Mutating a minibinder against intraflagellar transport protein 122 homolog

The target is intraflagellar transport protein 122 homolog.

Target sequence: MRAVLTWRDKAEQCIYDLAFKPDGTQLILAAGNRLLVYDTSDGTLLQPLKGHKDTVYCVAYAKDGKRFASGSADKSVIIWTSKLEGILKYTHNDSIQCVSYNPVTHQLASCSSNDFGLWPPEQKSVSKHKSSSKITCCR

Starting binder: AQGRITPEQLIEQHERAPEAVEKIYEEAIKQTPNPRRKRRLRRKYRRWMRMMPMSFMSSLRRLLA

Predicted starting complex, target first:
């Protein structure tokens, strides 16, 4: 497999995070303002995921394999299905630093430097909470 | 049954996956800024490598059941 990662988008080429699908069959890279999804069996790029308008800083896969989430400098969190469809977008007050799923309940937490969101397991809504402390990483 | 992966295909995927993922990871880490981000990527990659034998065995058991 030649040139599995290429600098096709010269504007934003930094990789900030990665996540594996829980069954180990897919790898997702947070690359520039895209998510790049690869098949782990042969390293083939399955597809780039568009939707963020600025750098993607974080990505996390729920342990049940049904959903993953991405967070971006565009202040948004996108929830994706395992079929690679974006189903929900929520905007925080500042750039998203981190997204994390609870490994037992599959609840998503998302945060910026000055607020955080707690998502119920169905991920159809979010409870937003302000923080006076700098938030550096959700679990 | 058509469309089902065979045991031989599963074994081949298991044997090829570490090389494929290593190539992606090595290129990604070069393009990862600061050391804190690199450490996070490395931790996630190493976890996947550790979990891979268990995932393979689980898939094989399901296929042969």
């Amino acid at each position: 497999m030649r040139a599995v990662l290429t600098w096709r988008d010269k504007a934003e080429q930094c990789i900030y995070d990665l996540a594996f699908k829980p069954d180990g069959t897919q790898l997702i890279l947070a690359a520039g303002n895209r998510l790049l999804v690869y098949d782990t069996s042969d390293g083939t790029l399955l597809q780039p995921l568009k939707g963020h308008k600025d750098t993607v800083y974080c990505v996390a896969y729920a342990k049940d394999g049904k959903r993953f989430a991405s967070g971006s400098a565009d202040k948004s969190v996108i929830i994706w299905t395992s079929k690679l469809e974006g189903i929900l977008k929520y905007t925080h007050n500042d750039s998203i630093q981190c997204v994390s799923y609870n490994p037992v309940t599959h609840q998503l937490a998302s945060c910026s430097s000055n607020d955080f969101g707690l998502w119920p397991p169905e991920q159809k809504s979010v409870s937003k909470h302000k923080s006076s402390s700098k938030i550096t990483c959700c679990r | 049954a058509q469309g089902r992966i065979t045991p031989e295909q599963l074994i081949e995927q298991h044997e090829r996956a570490p090389e494929a993922v290593e190539k992606i990871y090595e290129e990604a880490i070069k393009q990862t800024p600061n050391p804190r981000r690199k450490r996070r990527l490395r931790r996630k990659y190493r976890r996947w490598m550790r979990m891979m034998p268990m995932s393979f065995m689980s898939s094989l058991r399901r296929l042969l059941a």

Every structure here, and the direction of every change in binding, is a computational prediction that no measurement has confirmed.

Step 1. Problem: What do Q31N and T32L do where the binder's first helix runs into a loop? Solution: Predicted binding is greatly reduced, and the starting design stays the running best. Both original residues hydrogen-bond to the backbone of target Ile15, Gln31 through its own backbone and Thr32 through its side chain. Leucine has no hydroxyl for the latter bond, which may matter, but the variant cannot be placed reliably on the target.

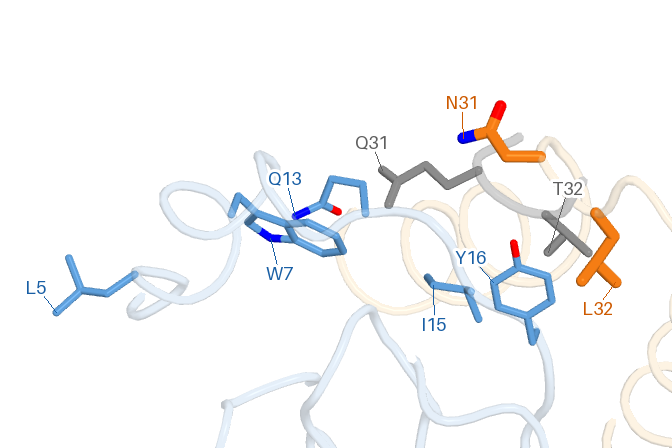
Q31N and T32L near target Ile15 and Tyr16, with old side chains gray, new ones orange and target residues blue. Dashes in these pictures mark polar contacts in a single prediction; the discussion ignores those that don't recur across predictions.

Step 2. Problem: How does Q31L fare alongside L41F and M52H in the second helix? Solution: The variant underperforms in silico and is dropped. Leu31 keeps the backbone bond and adds packing against target Ile15. Phe41 extends the contacts of Leu41 from target Asp17 and Leu18 to Ile15 and Tyr16, while His52 grazes target Gly24. However, binder Arg40 loses its salt bridge to target Asp17, a cost that may outweigh the extra packing.

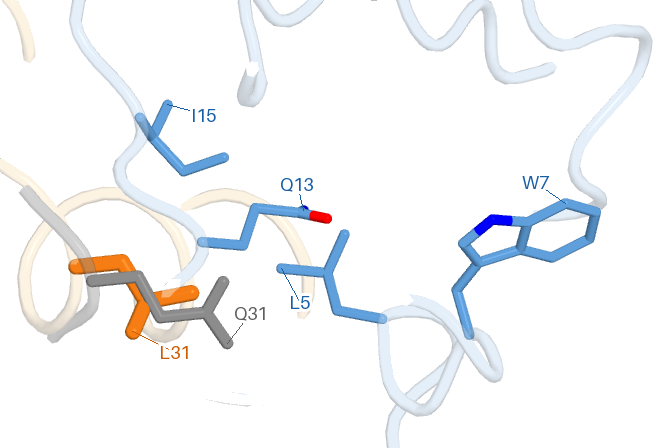
Q31L beside target Trp7, Gln13 and Ile15.

Step 3. Problem: What if Q31L comes with I24L in the first helix and S55Q in the second? Solution: Predicted binding is improved, and this becomes the running best. Leu31 again adds a nonpolar contact with target Ile15. Leu24 still rests against target Leu27, Tyr38 and Gly43, though no longer Val4. Where Ser55 only brushes target Asp23, the longer Gln55 lies against it and hydrogen-bonds to the backbone of target Pro22. The new contacts plausibly help, but no mutation can take sole credit.

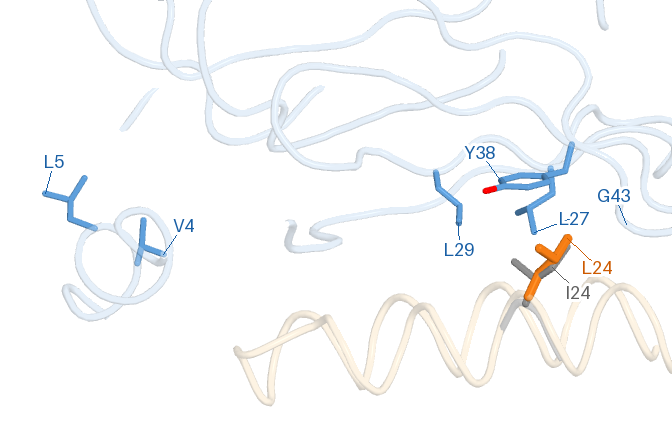
I24L among target Val4, Leu27, Tyr38 and Gly43.

Step 4. Problem: What follows from A17S and E27A in the first helix, together with L41F? Solution: The set is predicted to be strongly deleterious and is discarded. Ala17 lightly touches target Thr40 and Ser41, whereas Ser17 presses on Ser41. Ala27 skims target Ile15, and Phe41 adds target Tyr16. The binder shifts, losing the Gln55 hydrogen bond and the packing of its Gln13 and Ala28 against target Ser41 and Leu29, respectively. Local gains seem to come at the expense of the wider fit.

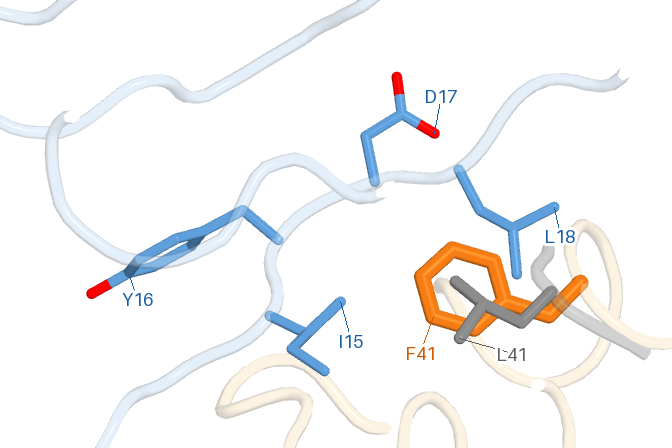
L41F beside target Ile15, Tyr16, Asp17 and Leu18.

Step 5. Problem: How do A17S and L41F behave with Y25I in the first helix? Solution: This design is far inferior by the score, so the running best stands. Before mutation, Tyr25 just reaches target Leu18, and Leu41 sits against target Asp17 and Leu18. No dependable complex emerges afterward. The overlap with step 4 casts suspicion on A17S and L41F without separating them.

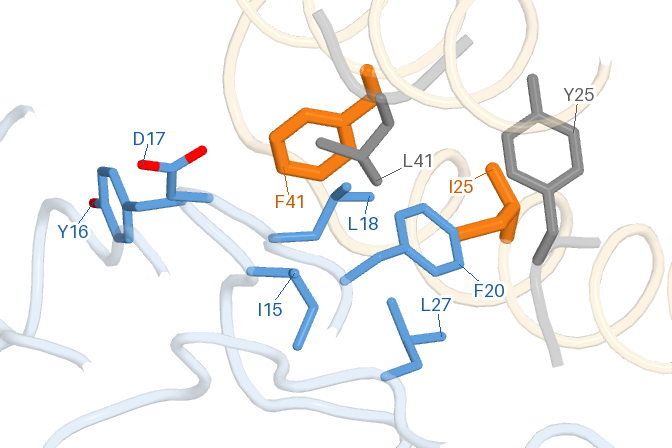
L41F and Y25I near target Asp17, Leu18, Phe20 and Leu27.

Step 6. Problem: What do A17S and E27A do as a pair? Solution: The variant is expected to be a much weaker binder and is set aside. Its position on the target is uncertain. Evidently a large loss can occur without L41F. Since Ala17 makes only light contact and binder Glu27 has no stable partner, the old contacts do not explain it.

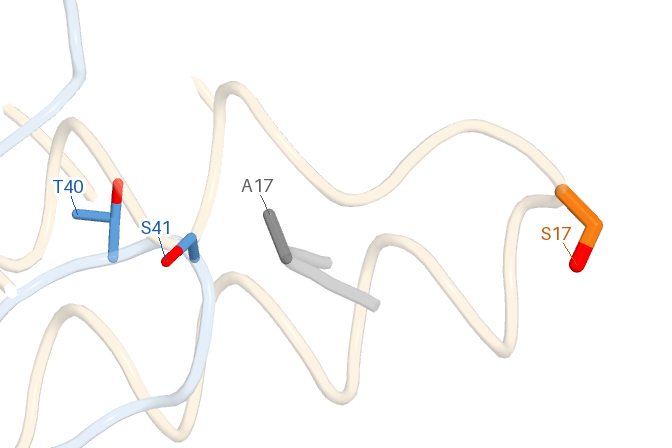
A17S near target Thr40 and Ser41, with the variant overlaid on the earlier design's pose.

Step 7. Problem: What comes of A17G and L24Q in the first helix, plus R37Q in the second? Solution: Predicted binding is sharply reduced, and none is kept. With no reliable placement, the reasons are inferences. Glycine may loosen the helix, and Gln24 brings a polar group to the patch around target Leu27 and Tyr38. Gln37 may be too short to reproduce the hydrogen bonds from Arg37 to the backbones of target Tyr16 and Tyr57.

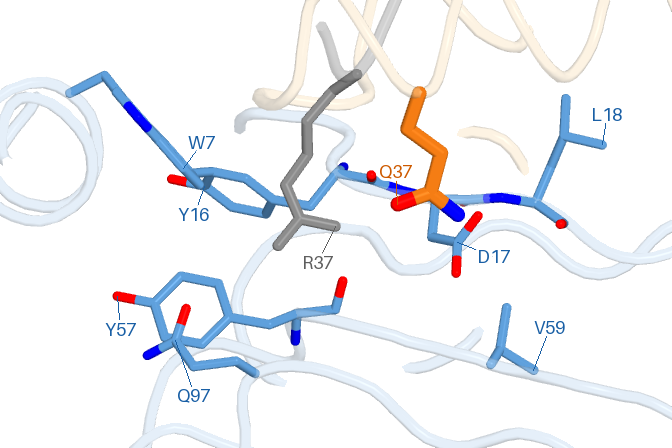
R37Q near target Tyr16 and Tyr57, with the variant overlaid on the earlier design's pose.

Step 8. Problem: What is the effect of K23R and Y25I, both in the first helix? Solution: The pair is predicted to be roughly neutral, leaving the running best unchanged. Neither lysine nor arginine at position 23 engages the target consistently. Ile25 brushes target Leu18, as Tyr25 does, and also Phe20 and Leu27. These marginal positions appear to tolerate the exchanges.

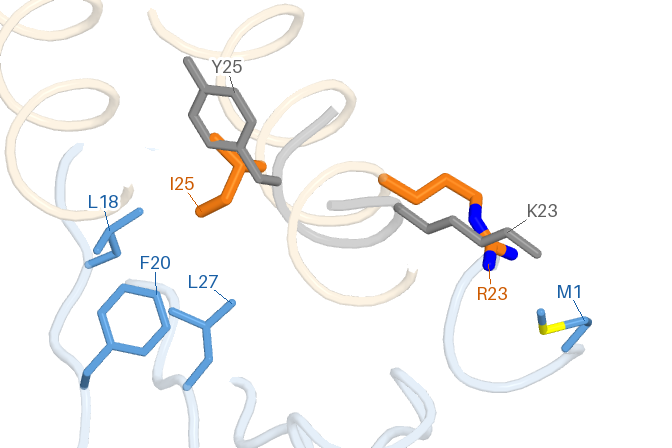
Y25I and K23R with target Leu18, Phe20 and Leu27.

Step 9. Problem: How does the binder respond to Q13R and A17S in its first helix and Y45F in its second? Solution: It underperforms badly in silico, and the mutations are dropped. In the running best, binder Gln13 leans on target Ser41, and Tyr45 grazes target Phe20. The variant has no trustworthy bound arrangement. A17S recurs, but the other mutations could also contribute.

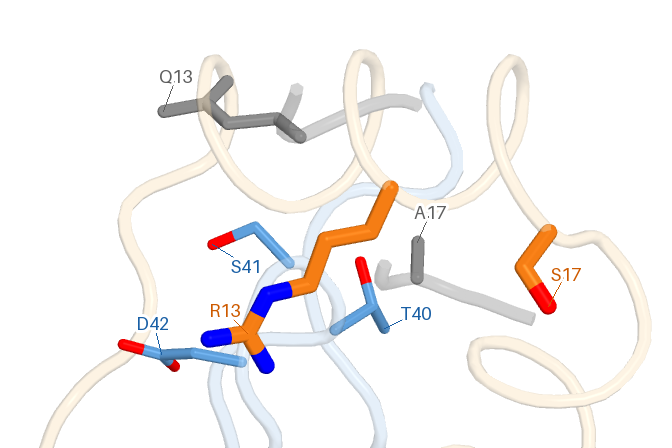
Q13R and A17S near target Thr40, Ser41 and Asp42, superimposed on the earlier design's pose.

Step 10. Problem: What about Y25H, with W48P and Q55E in the second helix? Solution: Together they are predicted to be highly deleterious and are not retained. Trp48 lies against target Phe20, Gly24 and Thr40 and hydrogen-bonds to the Gly24 backbone. Proline removes that large ring system and tends to break helices, while Glu55 would put a negative charge near target Asp23. Both explanations are tentative, as the variant's placement is unresolved.

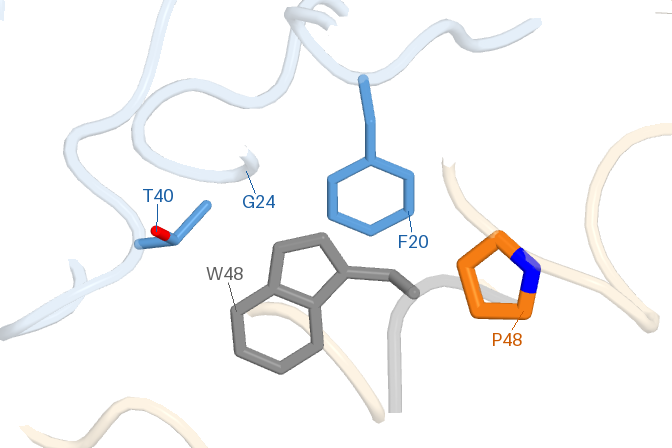
W48P beside target Phe20, Gly24 and Thr40.

Step 11. Problem: What happens with just A17S and Y25I? Solution: Predicted binding is greatly reduced, so the running best holds. Ser17 skims target Thr40, Ser41 and Asp42, and Ile25 settles against target Leu27. The binder moves, however, and its Gln13 packing and Gln55 hydrogen bond disappear. Because Y25I is tolerated in step 8, A17S is the likely cause. Perhaps serine's polarity or weaker helix preference disturbs the fit.

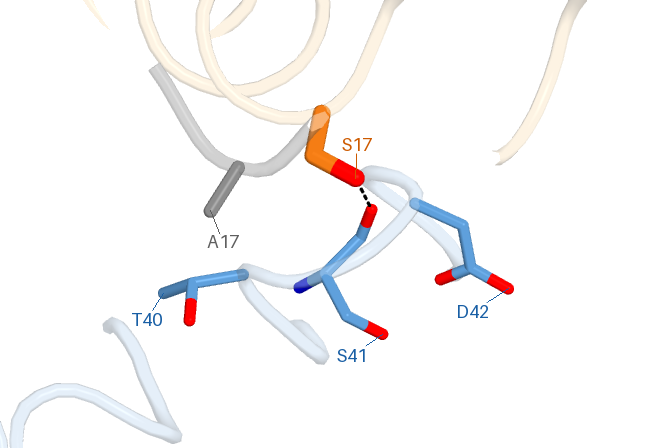
A17S beside target Thr40, Ser41 and Asp42.

Step 12. Problem: What results when K44L and R47N remove positive charges from the second helix? Solution: The design is far inferior by the score and is discarded. Asn47 would relieve a like-charge approach between Arg47 and target Lys63. Leucine, though, cannot replace the salt bridge from Lys44 to target Asp17, or its hydrogen bond to the backbone of target Leu18. That loss probably dominates, although no reliable complex is available to show it.

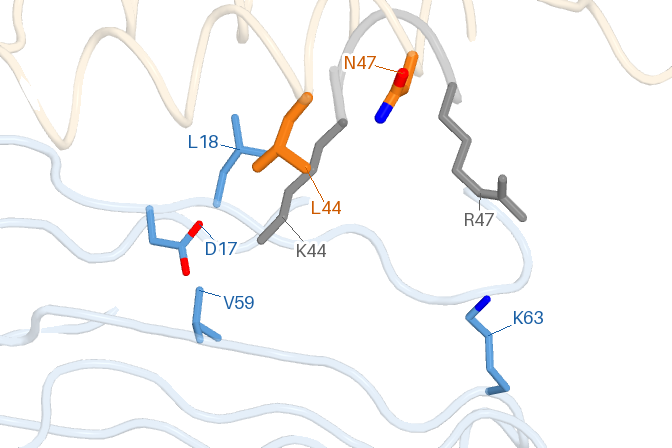
K44L and R47N near target Asp17, Leu18 and Lys63, overlaid on the earlier design's pose.

Step 13. Problem: And K44Y with W48N, a helical turn apart? Solution: A much weaker binder is expected, and neither mutation is kept. Tyrosine lacks the charge to pair with target Asp17, and asparagine offers far less surface than tryptophan to target Phe20. Either could be responsible, and the new contacts cannot be assigned with confidence.

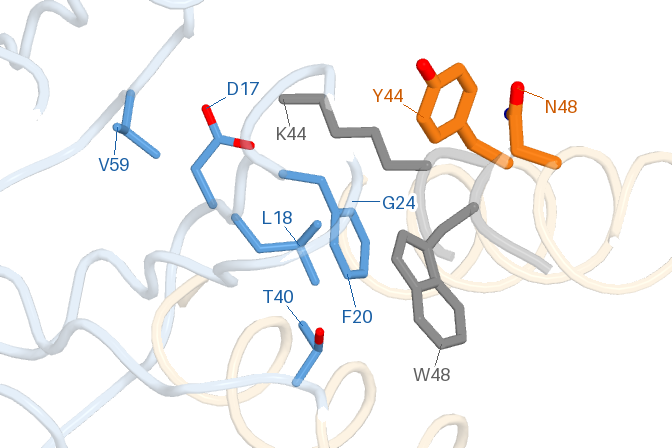
K44Y and W48N near target Asp17, Phe20 and Gly24, superimposed on the earlier design's pose.

Step 14. Problem: How do T32K in the loop and R37F in the second helix fare? Solution: The variant underperforms severely in silico and is set aside. Thr32 and Arg37 normally bond to the target backbone at Ile15, Tyr16 and Tyr57. Phenylalanine's side chain cannot donate such bonds, and lysine is probably too long to stand in for threonine. This may be why no convincing bound position emerges.

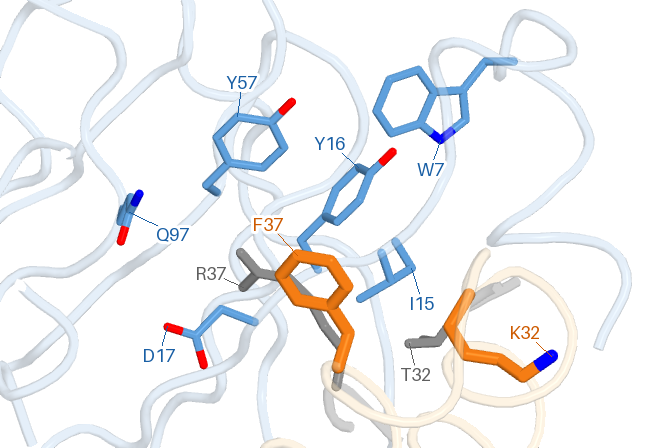
R37F and T32K near target Ile15, Tyr16 and Tyr57.

Step 15. Problem: What do K30R, late in the first helix, and T32S do? Solution: They are predicted to be beneficial, and both enter the running best. Ser32 keeps a small hydroxyl-bearing side chain and the bond to the backbone of target Ile15. Arg30, like Lys30, has no lasting target contact. Elsewhere, binder Arg40 gains packing against target Asp17, while Trp48 loses its packing against target Gly24 and Thr40. These mixed changes do not clearly explain the gain.

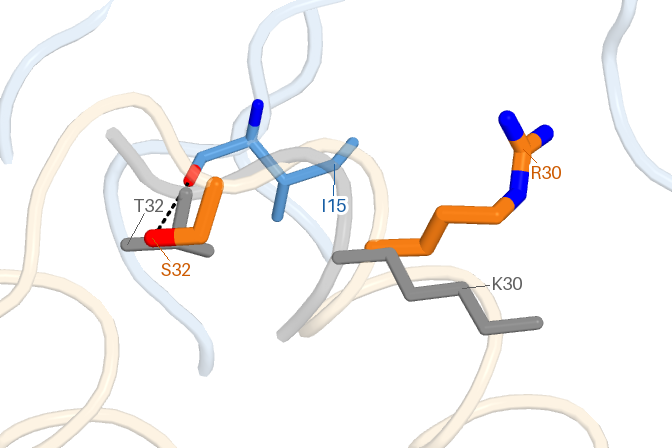
T32S and K30R with target Ile15.

Step 16. Problem: What is the outcome of E27A with Y45F, one in each helix? Solution: Predicted binding is reduced, and the pair is dropped. Glu27 now grazes target Val4, whereas Ala27 rests on target Leu5. Phe45 touches target Phe20 as lightly as Tyr45 does. The binder gives up a charge and a hydroxyl, but the contacts reveal no clear reason for the decline.

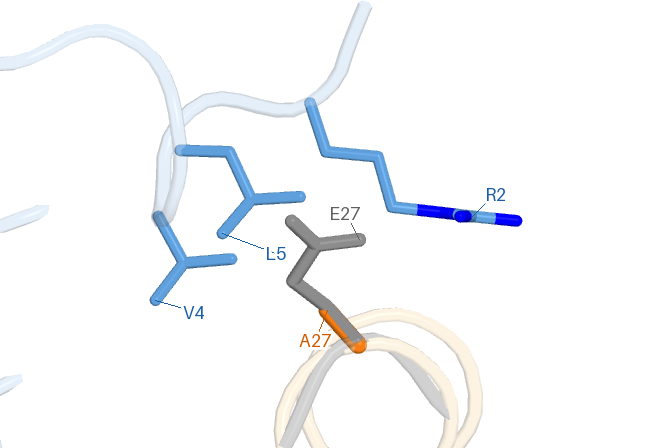
E27A near target Arg2, Val4 and Leu5.

Step 17. Problem: How about Y45L and Q55Y along the second helix? Solution: The result is far inferior by the score, and the running best stays. Leu45 still only brushes target Phe20. Tyr55 lies against target Asp23 and Gly24 but lacks glutamine's bond to Pro22. Binder Trp48 regains target Thr40, while binder Arg40 loses its packing against target Asp17. Trading a hydrogen bond for bulk may be costly, though Y45L could share the blame.

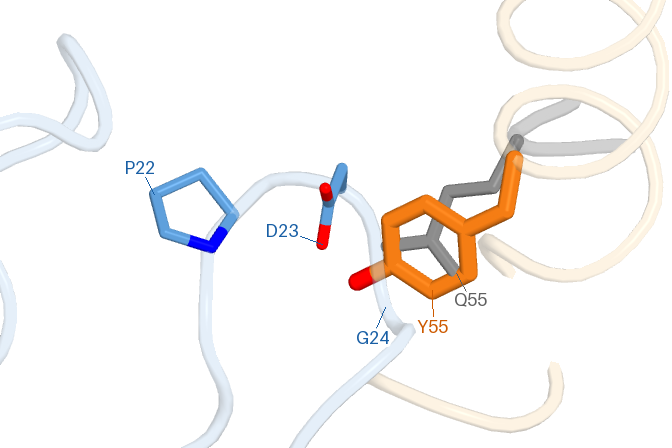
Q55Y beside target Pro22, Asp23 and Gly24.

Step 18. Problem: What does A17S do when paired with Y45F? Solution: This variant is expected to bind much more weakly and is not adopted. Phe45 sits more firmly against target Phe20, but the light contact at position 17 moves from target Thr40 and Ser41 to Asp42. The binder shifts, and Gln55 loses its bond to target Pro22. The resemblance to steps 4 and 11 again implicates serine.

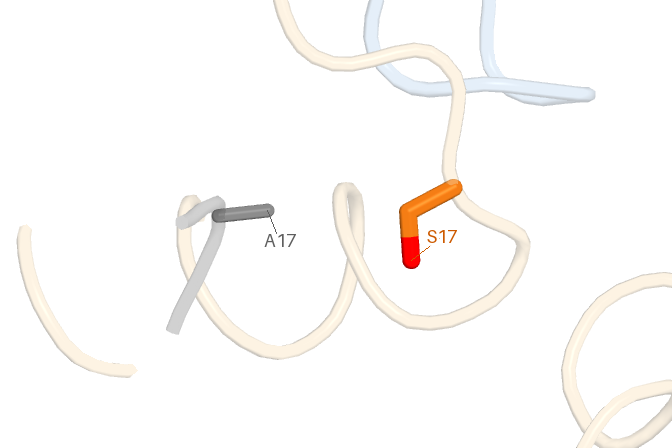
A17S, with the old binder overlaid on the new pose.

The overall best design comes from step 15. It carries I24L, K30R, Q31L, T32S and S55Q, has a confidently modelled interface, and is predicted to bind far better than the starting design.

Final binder: AQGRITPEQLIEQHERAPEAVEKLYEEAIRLSPNPRRKRRLRRKYRRWMRMMPMQFMSSLRRLLA

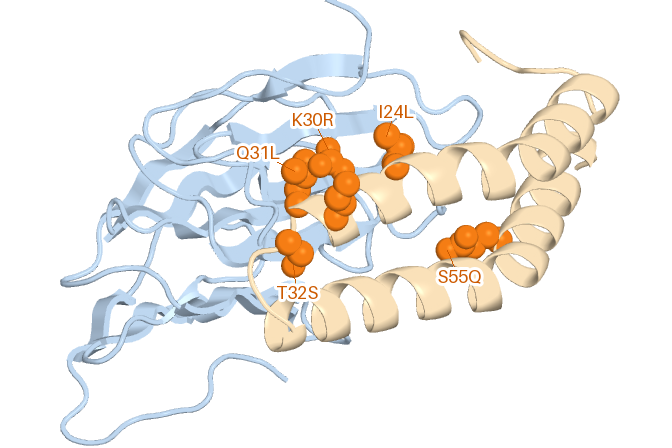
The whole final complex, with the target pale blue, the binder pale orange and side chains that differ from the start as orange spheres.

What, then, does this target want from a binder? Along the first helix, the predictions favor nonpolar side chains: Val21 against target Phe20, Leu24 against target Leu27 and Tyr38, and Ala28 and Leu31 against target Ile15. They also favor alanine at binder position 17, despite its faint contacts.

The target's backbone is best met by hydrogen-bond donors of suitable reach: binder Ser32 for target Ile15, Arg37 for Tyr16 and Tyr57, Lys44 for Leu18, Trp48 for Gly24, and Gln55 for Pro22. Binder Arg40 and Lys44 supply positive charge for target Asp17, with Leu41 packed alongside, and Trp48 offers an aromatic surface to target Phe20.

The predictions disfavor serine or glycine at binder position 17, a polar residue at 24, phenylalanine at 41, and replacements that give up those hydrogen bonds or salt bridges, even when they add packing. Each of these preferences is inferred from mutations made in combination.